# Designing a minibinder against a Nocardioides DUF3052 protein

The target is a DUF3052 domain-containing protein from Nocardioides.

Target sequence: MSSTAGGETTQTGATASPAGRMGFKAGMVVQELGWDSDTDDALRIAIEDVLDADMVDGDYGNVVDAVVLWWREEDGDLVDGLVDAITDLVGGGTIWLLTPKVGRPNAVAAADIAEAAPIAGLSQTTTATVSKEWAASCLIAPRTPD

Starting binder sequence: SWRRYMIIKKIKKTLKKIEHSVHTVKLAIEKLQEIVKHPSDDTLEDAIKATTKVITHSIEVPKLLIELIKLLKELQ

Co-folded model of the target and the binder:
């Protein structure tokens, strides 16, 4: 069943590459939400290289293993964005919330993320250093909806 | 009207998809240009991936443009 995961953790580049530090692996279906010209192209390329596939957009219409959500303060209510990001996500799946770092326009405060995540039904776990301009926060969906 | 609001929202989404595809093609071509400058066996896989992205998005953009035309006609 899920026993095959052990073979993929040995030399995936989990510590060597940004995408590996986010836990992405070949064969995962990852949905990208909130793309705009300000997103980090190097990070996007690194992710898609590890997946060996393009990320799917919001119109994919099927279950996804993880979500990459680019979110700026101007994008609106973060709780609404996170609820939307859960829509196609498998139970226990990961949302990587990408927000502009402190000091940039439209930065999202860490306190706002910590407040929004549980309201959206998500558990905030860790952060990752994967981009010069974007902060990355790992949020986990519950294994059993509601 | 609410109908015009929803059509405009769809137009904005379609334009964003076109922008994304054009951006991806630009980056893929830049990658190919770098590979041509410094060719090696190690870059062949990267060249194939970049070429595939150009092909994929070159097919997608006309589809999105057709959708855009349909949406613009609905505003009339």
């Amino acid at each position: 069943m899920s026993s095959t995961a052990g073979g993929e953790t040995t030399q995936t580049g989990a510590t060597a590459s940004p995408a590996g530090r986010m836990g992405f692996k070949a064969g995962m279906v990852v949905q990208e939400l909130g793309w705009d010209s300000d997103t980090d192209d190097a990070l996007r390329i690194a992710i898609e290289d590890v997946l060996d596939a393009d990320m799917v957009d919001g119109d994919y219409g099927n279950v996804v293993d993880a979500v990459v959500l680019w979110w700026r303060e101007e994008d609106g209510d973060l709780v609404d964005g996170l609820v939307d990001a859960i829509t196609d996500l498998v139970g226990g799946g990961t949302i990587w919330l990408l927000t502009p770092k402190v000091g940039r326009p439209n930065a999202v405060a860490a306190a706002d993320i910590a407040e929004a995540a549980p309201i959206a039904g998500l558990s905030q776990t860790t952060t990752a250093t994967v981009s010069k301009e974007w902060a990355a926060s790992c949020l986990i969906a519950p294994r059993t909806p509601d | 009207s609410w109908r015009r609001y929803m059509i405009i929202k769809k137009i904005k989404k379609t334009l964003k998809k076109i922008e994304h595809s054009v951006h991806t093609v630009k980056l893929a071509i830049e990658k190919l240009q770098e590979i041509v400058k410094h060719p090696s066996d190690d870059t062949l896989e990267d060249a194939i991936k970049a070429t595939t992205k150009v092909i994929t998005h070159s097919i997608e953009v006309p589809k999105l443009l057709i959708e855009l035309i349909k949406l613009l006609k609905e505003l009339q």

All structures and effects on binding described here are inferred by computation, not observed in experiments.

## Design 1: K53->H

K53, on the binder's second helix, forms salt bridges with the target's E48 and D54. Histidine is shorter than lysine and mostly uncharged at neutral pH.

This design is predicted to bind more weakly than the starting binder, which remains the baseline for comparison. H53 only grazes D54, and the salt bridges are gone. The likely lesson is that these acidic groups favor a partner with both reach and a dependable positive charge.

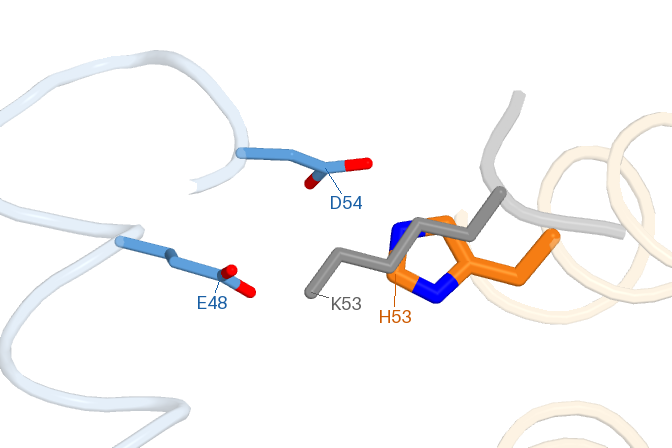
K53->H beside target residues E48 and D54, with the old side chain in gray, the new one in orange and the target's residues in blue. In every panel, a dashed line is a polar contact in that particular model; the text counts only contacts that most of the models share.

## Design 2: S21->N

S21 lies on the binder's first helix and has no lasting contact with the target. The swap replaces its small hydroxyl group with a larger polar amide.

Predicted affinity increases, and the design with N21 becomes the baseline. The asparagine makes no consistent contact with the target either, so the contacts do not explain the gain. An indirect effect on the binder's own structure is possible, but that is only a guess.

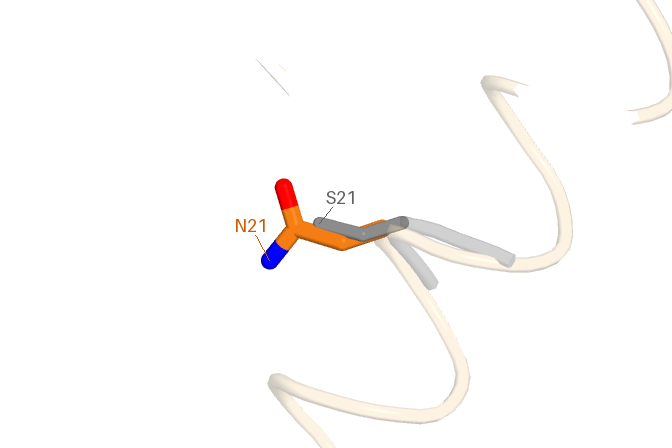
S21->N, with no target residue near enough to be drawn.

## Design 3: E67->K

E67, on the binder's second helix, does not engage the target. Lysine reverses the charge at this position and makes the binder more positive overall.

Computed binding goes down, so E67 stays. K67 finds no regular partner on the target, leaving the loss without a direct explanation. Although the target is rich in acidic residues, adding positive charge to the binder is evidently not enough by itself to improve the prediction.

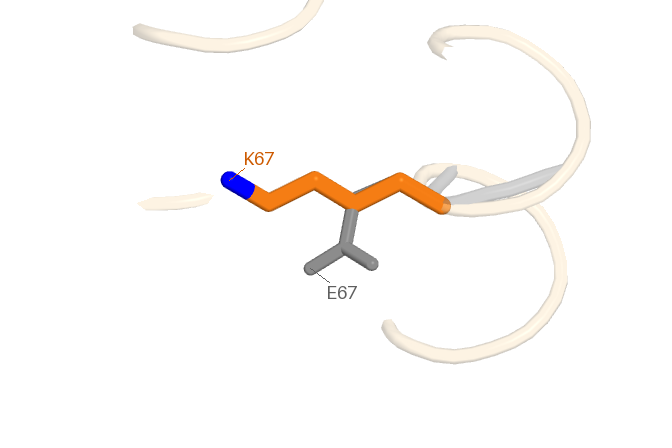
E67->K, with the old binder laid onto the new pose and no target residue near enough to be drawn.

## Design 4: H57->Y

The binder's H57, on the second helix, makes a hydrogen bond to D54 in a target loop. Tyrosine offers a larger ring, tipped with a hydroxyl group.

Predicted affinity is about the same, and the baseline keeps H57. Y57 preserves the hydrogen bond and also rests against D54, while elsewhere the binder's K17 loses its salt bridge to the target's D57. The gain and the loss may offset each other, or the hydrogen bond that both residues provide may be what matters most here.

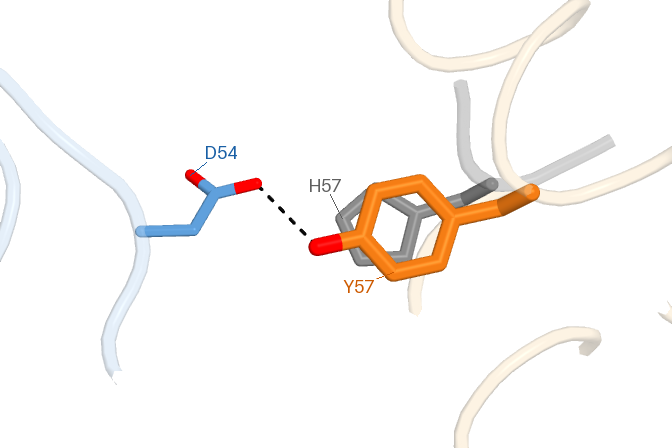
H57->Y next to the target's D54.

## Design 5: K16->R

K16, on the binder's first helix, lies against the target's loop residues W35 and D36 and forms a salt bridge with D36. Arginine keeps the positive charge but spreads it over a broad, flat guanidinium group.

The arginine version is predicted to bind more weakly, and the swap is dropped. R16 still packs against W35 and D36 and still makes the salt bridge, so the contacts do not account for the difference. Lysine's slimmer shape may simply fit this loop better. A conservative swap can carry a cost even when every kind of interaction survives.

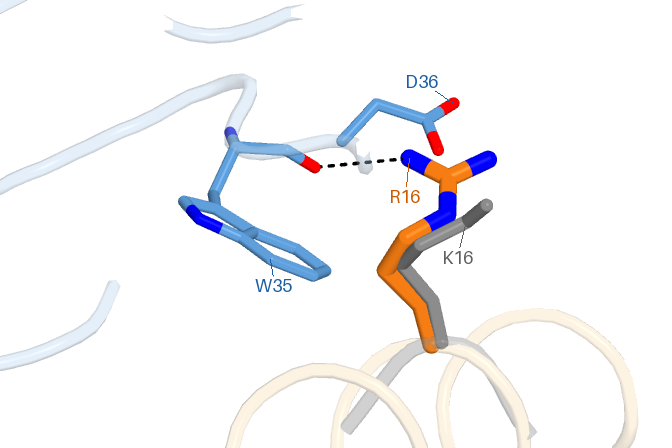
K16->R with the target's W35 and D36.

## Design 6: L27->F

Farther along the binder's first helix, L27 sits against D41, which belongs to a target helix. Phenylalanine is also hydrophobic, but larger and aromatic.

Computed binding is essentially unchanged, so L27 is retained. F27 touches the target's I45 as well as D41, and other contacts shift with it. The binder's H23 now packs against the target's S37, and its K53 against I45. Meanwhile the binder's K16 stops packing against D36, and its K49 loses a salt bridge to the target's D52. The site appears to accept a larger nonpolar group by trading some interactions for others.

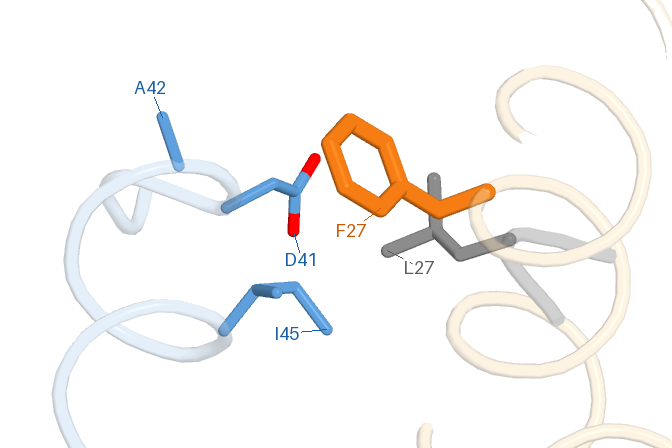
L27->F among the target's D41, A42 and I45.

## Design 7: T56->S

T56, on the binder's second helix, just brushes the target's D54. Serine keeps the hydroxyl group and removes a methyl group.

There is no appreciable change in predicted affinity, and T56 stays in the baseline. S56 makes the same faint contact with D54. The methyl group probably contributes little at this edge of the interface.

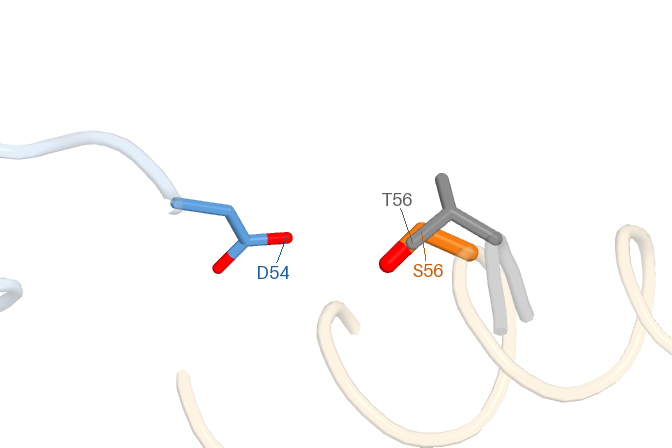
T56->S near the target's D54.

## Design 8: L27->A

This swap trims the binder's L27, which packs against the target's D41, to a single methyl group. Alanine is nonpolar and well suited to helices.

Predicted affinity decreases sharply, and the baseline keeps its leucine. A27 no longer holds a contact with the target. Elsewhere, the binder's K16 loses its packing against D36, and its K17 loses the salt bridge to the target's D57. Since phenylalanine is tolerated and alanine is not, nonpolar bulk at position 27 probably helps seat the first helix, including residues several turns away.

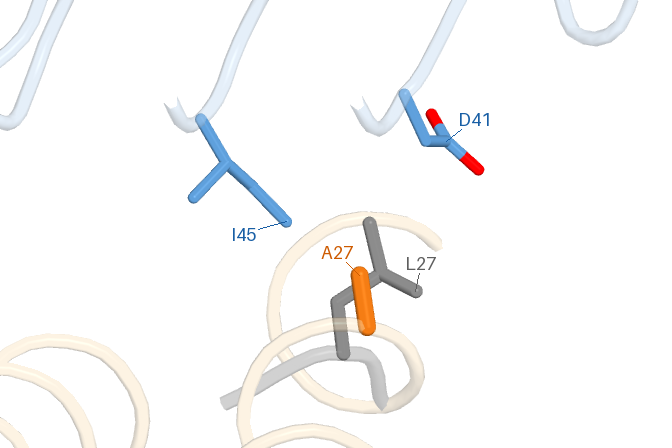
L27->A with the target's D41 and I45.

## Design 9: L27->K

The binder's L27, resting against the acidic D41 of the target, is now replaced by lysine, a long and flexible side chain with a positive tip.

The design is predicted to bind far more weakly and is not carried forward. No reliable bound arrangement emerges, so no contacts can be assigned to K27. Taken together, the swaps at this position suggest a need for a substantial hydrophobic side chain. An aspartate has carbon atoms to pack against as well as a charge, so its presence does not necessarily call for a basic partner.

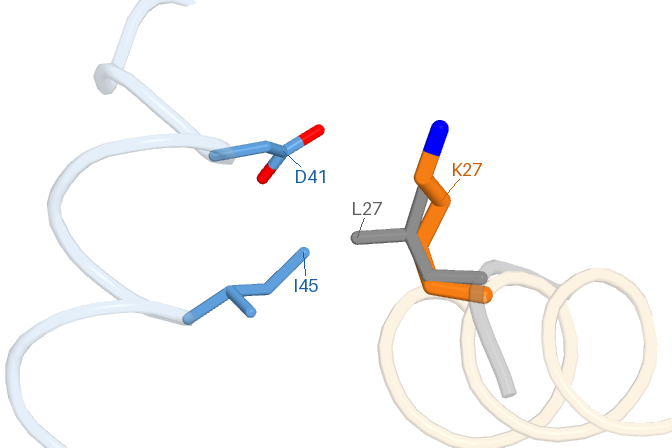
L27->K shown with the target's D41 and I45.

## Design 10: H20->K

H20, on the binder's first helix, packs against the target's W35 and makes a hydrogen bond to the target's R44. Lysine exchanges the ring for a longer, positively charged chain.

Computed binding goes up, and K20 joins N21 in the baseline. The lysine keeps the packing against W35 and forms a salt bridge with E32, on a target strand. It gives up the hydrogen bond to R44 and brings a like charge close to that arginine. The new salt bridge seems to outweigh those costs. Lysine can serve a double purpose here, laying its methylene groups against the tryptophan while its tip reaches a carboxylate.

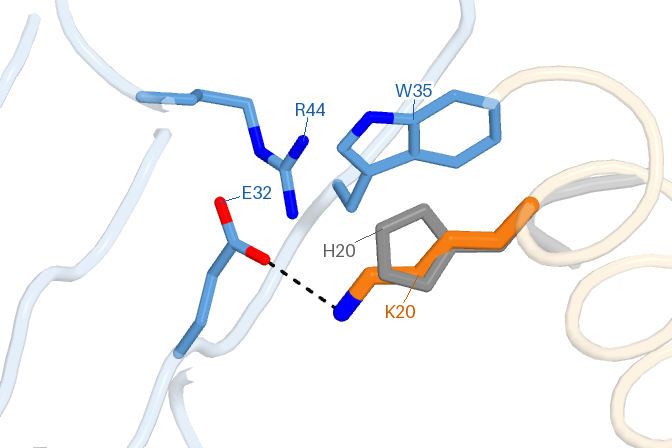
H20->K with the target's E32, W35 and R44.

## Design 11: L72->F

L72 sits late in the binder's second helix and has no sustained contact with the target. The swap puts an aromatic ring in place of its branched side chain.

Predicted affinity holds roughly level, and L72 is kept. F72 also stays clear of the target, so the added hydrophobic surface presumably has nothing to offer the interface.

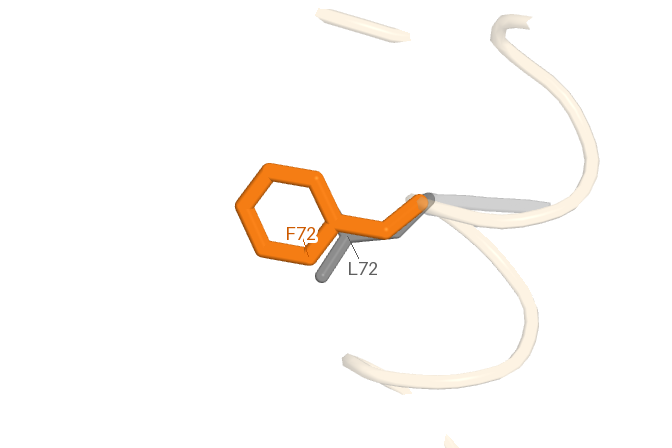
L72->F, with no target residue close enough to appear.

## Design 12: Q76->N

Q76 is the binder's last residue, in the tail beyond the second helix, and it makes no regular contact with the target. Asparagine has the same amide on a shorter chain.

The design is predicted to bind about as tightly as the baseline, which retains Q76. N76 does not engage the target either. Little effect is what one would expect from such a mild swap at a chain end outside the interface.

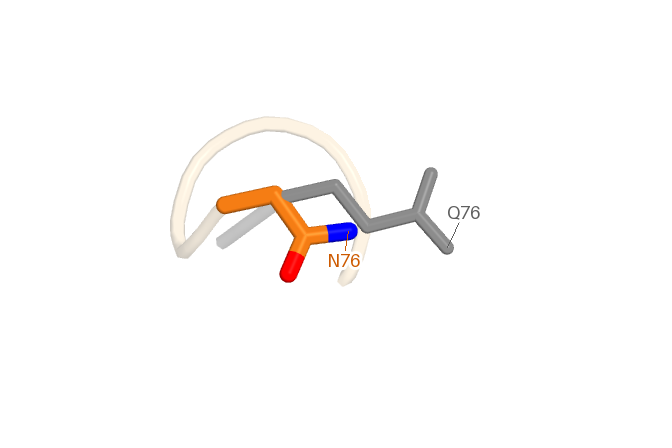
Q76->N, with no target residue within drawing range.

## Design 13: T56->N

In the current baseline, T56 on the binder's second helix has no persistent contact with the target. Asparagine offers a somewhat longer polar group.

Computed binding stays much the same, and the threonine remains. N56 gains no stable partner. With threonine, serine and asparagine all behaving alike, this position appears indifferent to the choice among small polar residues.

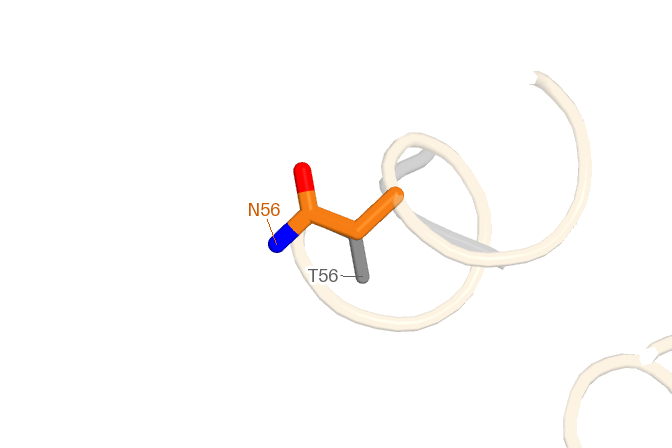
T56->N, with no target residue near enough to be shown.

## Design 14: K20->Y

The binder's K20 forms a salt bridge with the target's E32, lies against W35 and sits near the positive R44. Tyrosine removes the charge and supplies an aromatic ring that can also form hydrogen bonds.

Predicted affinity decreases, so K20 stays. Y20 packs against W35 and makes a hydrogen bond to R44, much as the original histidine does, but it lacks the salt bridge to E32. Both ring-bearing residues fare worse than lysine. This supports the inference that pairing with E32 is worth more than bonding to R44, even at the price of some repulsion.

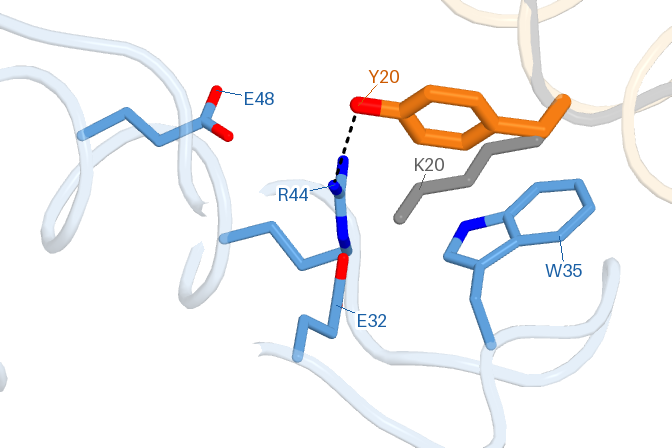
K20->Y among the target's E32, W35, R44 and E48.

## Design 15: K16->A

The binder's K16 packs against the target's W35 and D36 and pairs with the charge on D36. Alanine removes both the charge and most of the chain.

Computed binding goes down, and the lysine is kept. A16 makes only a glancing contact with W35 and none with D36. The lost packing and salt bridge are a plausible cause, though this swap cannot separate them. Because arginine also falls short, the position seems to favor lysine's particular combination of shape and charge.

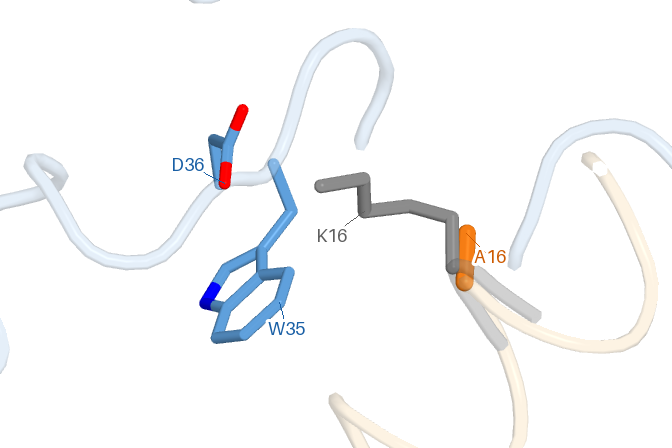
K16->A beside the target's W35 and D36.

## Design 16: K53->E

The binder's K53 forms salt bridges with the target's E48 and D54. Glutamate turns its positive charge into a negative one.

The fall in predicted affinity is large, and K53 remains in the baseline. The modelled complex is too uncertain for the contacts of E53 to be described. A carboxylate placed between E48 and D54 would probably repel both. The pattern fits an electrostatic explanation: lysine does best, the mostly neutral histidine brings a loss, and glutamate brings a severe one.

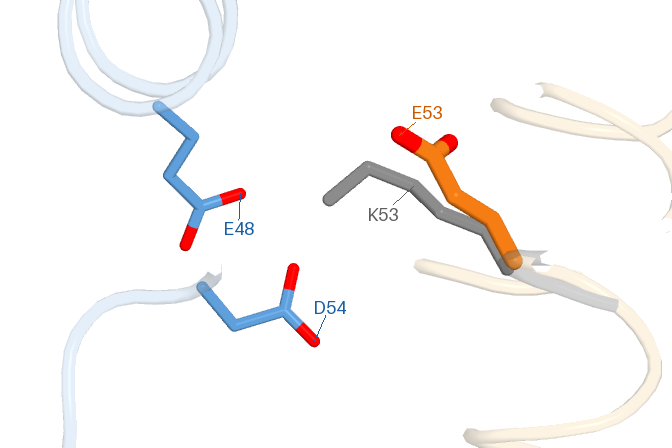
K53->E, with the variant laid onto the earlier design's pose beside the target's E48 and D54.

## Design 17: E19->K

E19, on the binder's first helix, packs against the target's W35 and holds its negative charge close to the target's D36. Lysine reverses that charge.

Predicted affinity is effectively unchanged, so the baseline keeps E19. K19 maintains the packing against W35 and forms a salt bridge with D36, yet this apparently better chemistry earns nothing. One possible reason is that D36 already has a partner in the binder's K16. The packing that glutamate and lysine share may matter more than the charge.

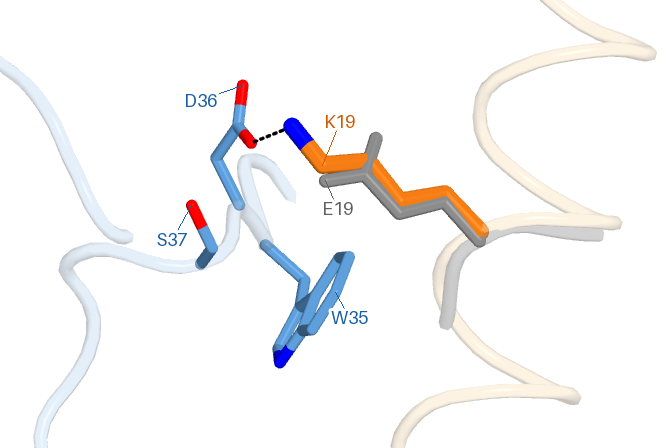
E19->K with the target's W35, D36 and S37.

## The best design

The best design carries S21->N and H20->K. It is predicted to bind much more tightly than the starting binder, and its interface is modelled with confidence.

Final binder sequence: SWRRYMIIKKIKKTLKKIEKNVHTVKLAIEKLQEIVKHPSDDTLEDAIKATTKVITHSIEVPKLLIELIKLLKELQ

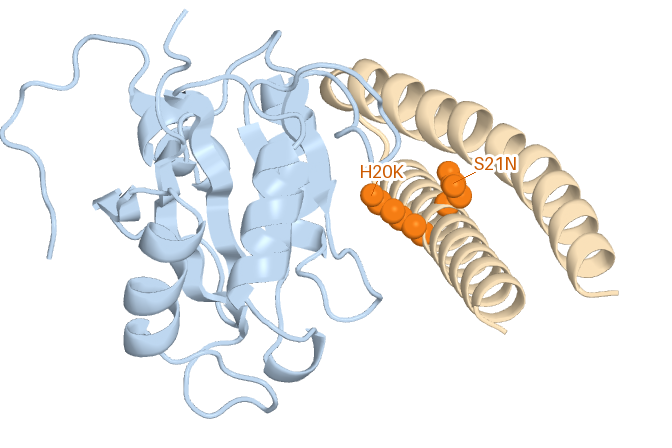
The whole final complex, with the target in pale blue, the binder in pale orange and the side chains that differ from the start as orange spheres.

## What this target wants from a binder

The predictions favor lysines placed where they can reach particular acidic groups on the target. Binder position 20 does best with a lysine that packs against W35 and reaches E32, and position 16 with a lysine against W35 and D36. On the second helix, position 53 favors a lysine that pairs with E48 and D54. Position 27 needs a sizeable hydrophobic side chain against D41, with leucine and phenylalanine about equal.

Other binder residues complete the modelled interface. K13 pairs with the target's D59, K17 pairs with its D57 and D59, and H23 packs against W35 and D41 while hydrogen bonding to D41. None of these is swapped, so their individual importance is untested. Position 57 accepts histidine or tyrosine as a hydrogen-bond partner for the target's D54, and position 19 accepts glutamate or lysine against W35. Asparagine is favored over serine at position 21 for reasons the contacts do not reveal, while the swaps at 56, 72 and 76 make little difference.

The predictions weigh most heavily against a negative charge at binder position 53 and against alanine or lysine at 27. They also disfavor histidine at 53, arginine or alanine at 16, histidine or tyrosine at 20, and lysine at 67. On this acidic target, positive charge improves predicted binding only in the right places, and it does not substitute for hydrophobic packing.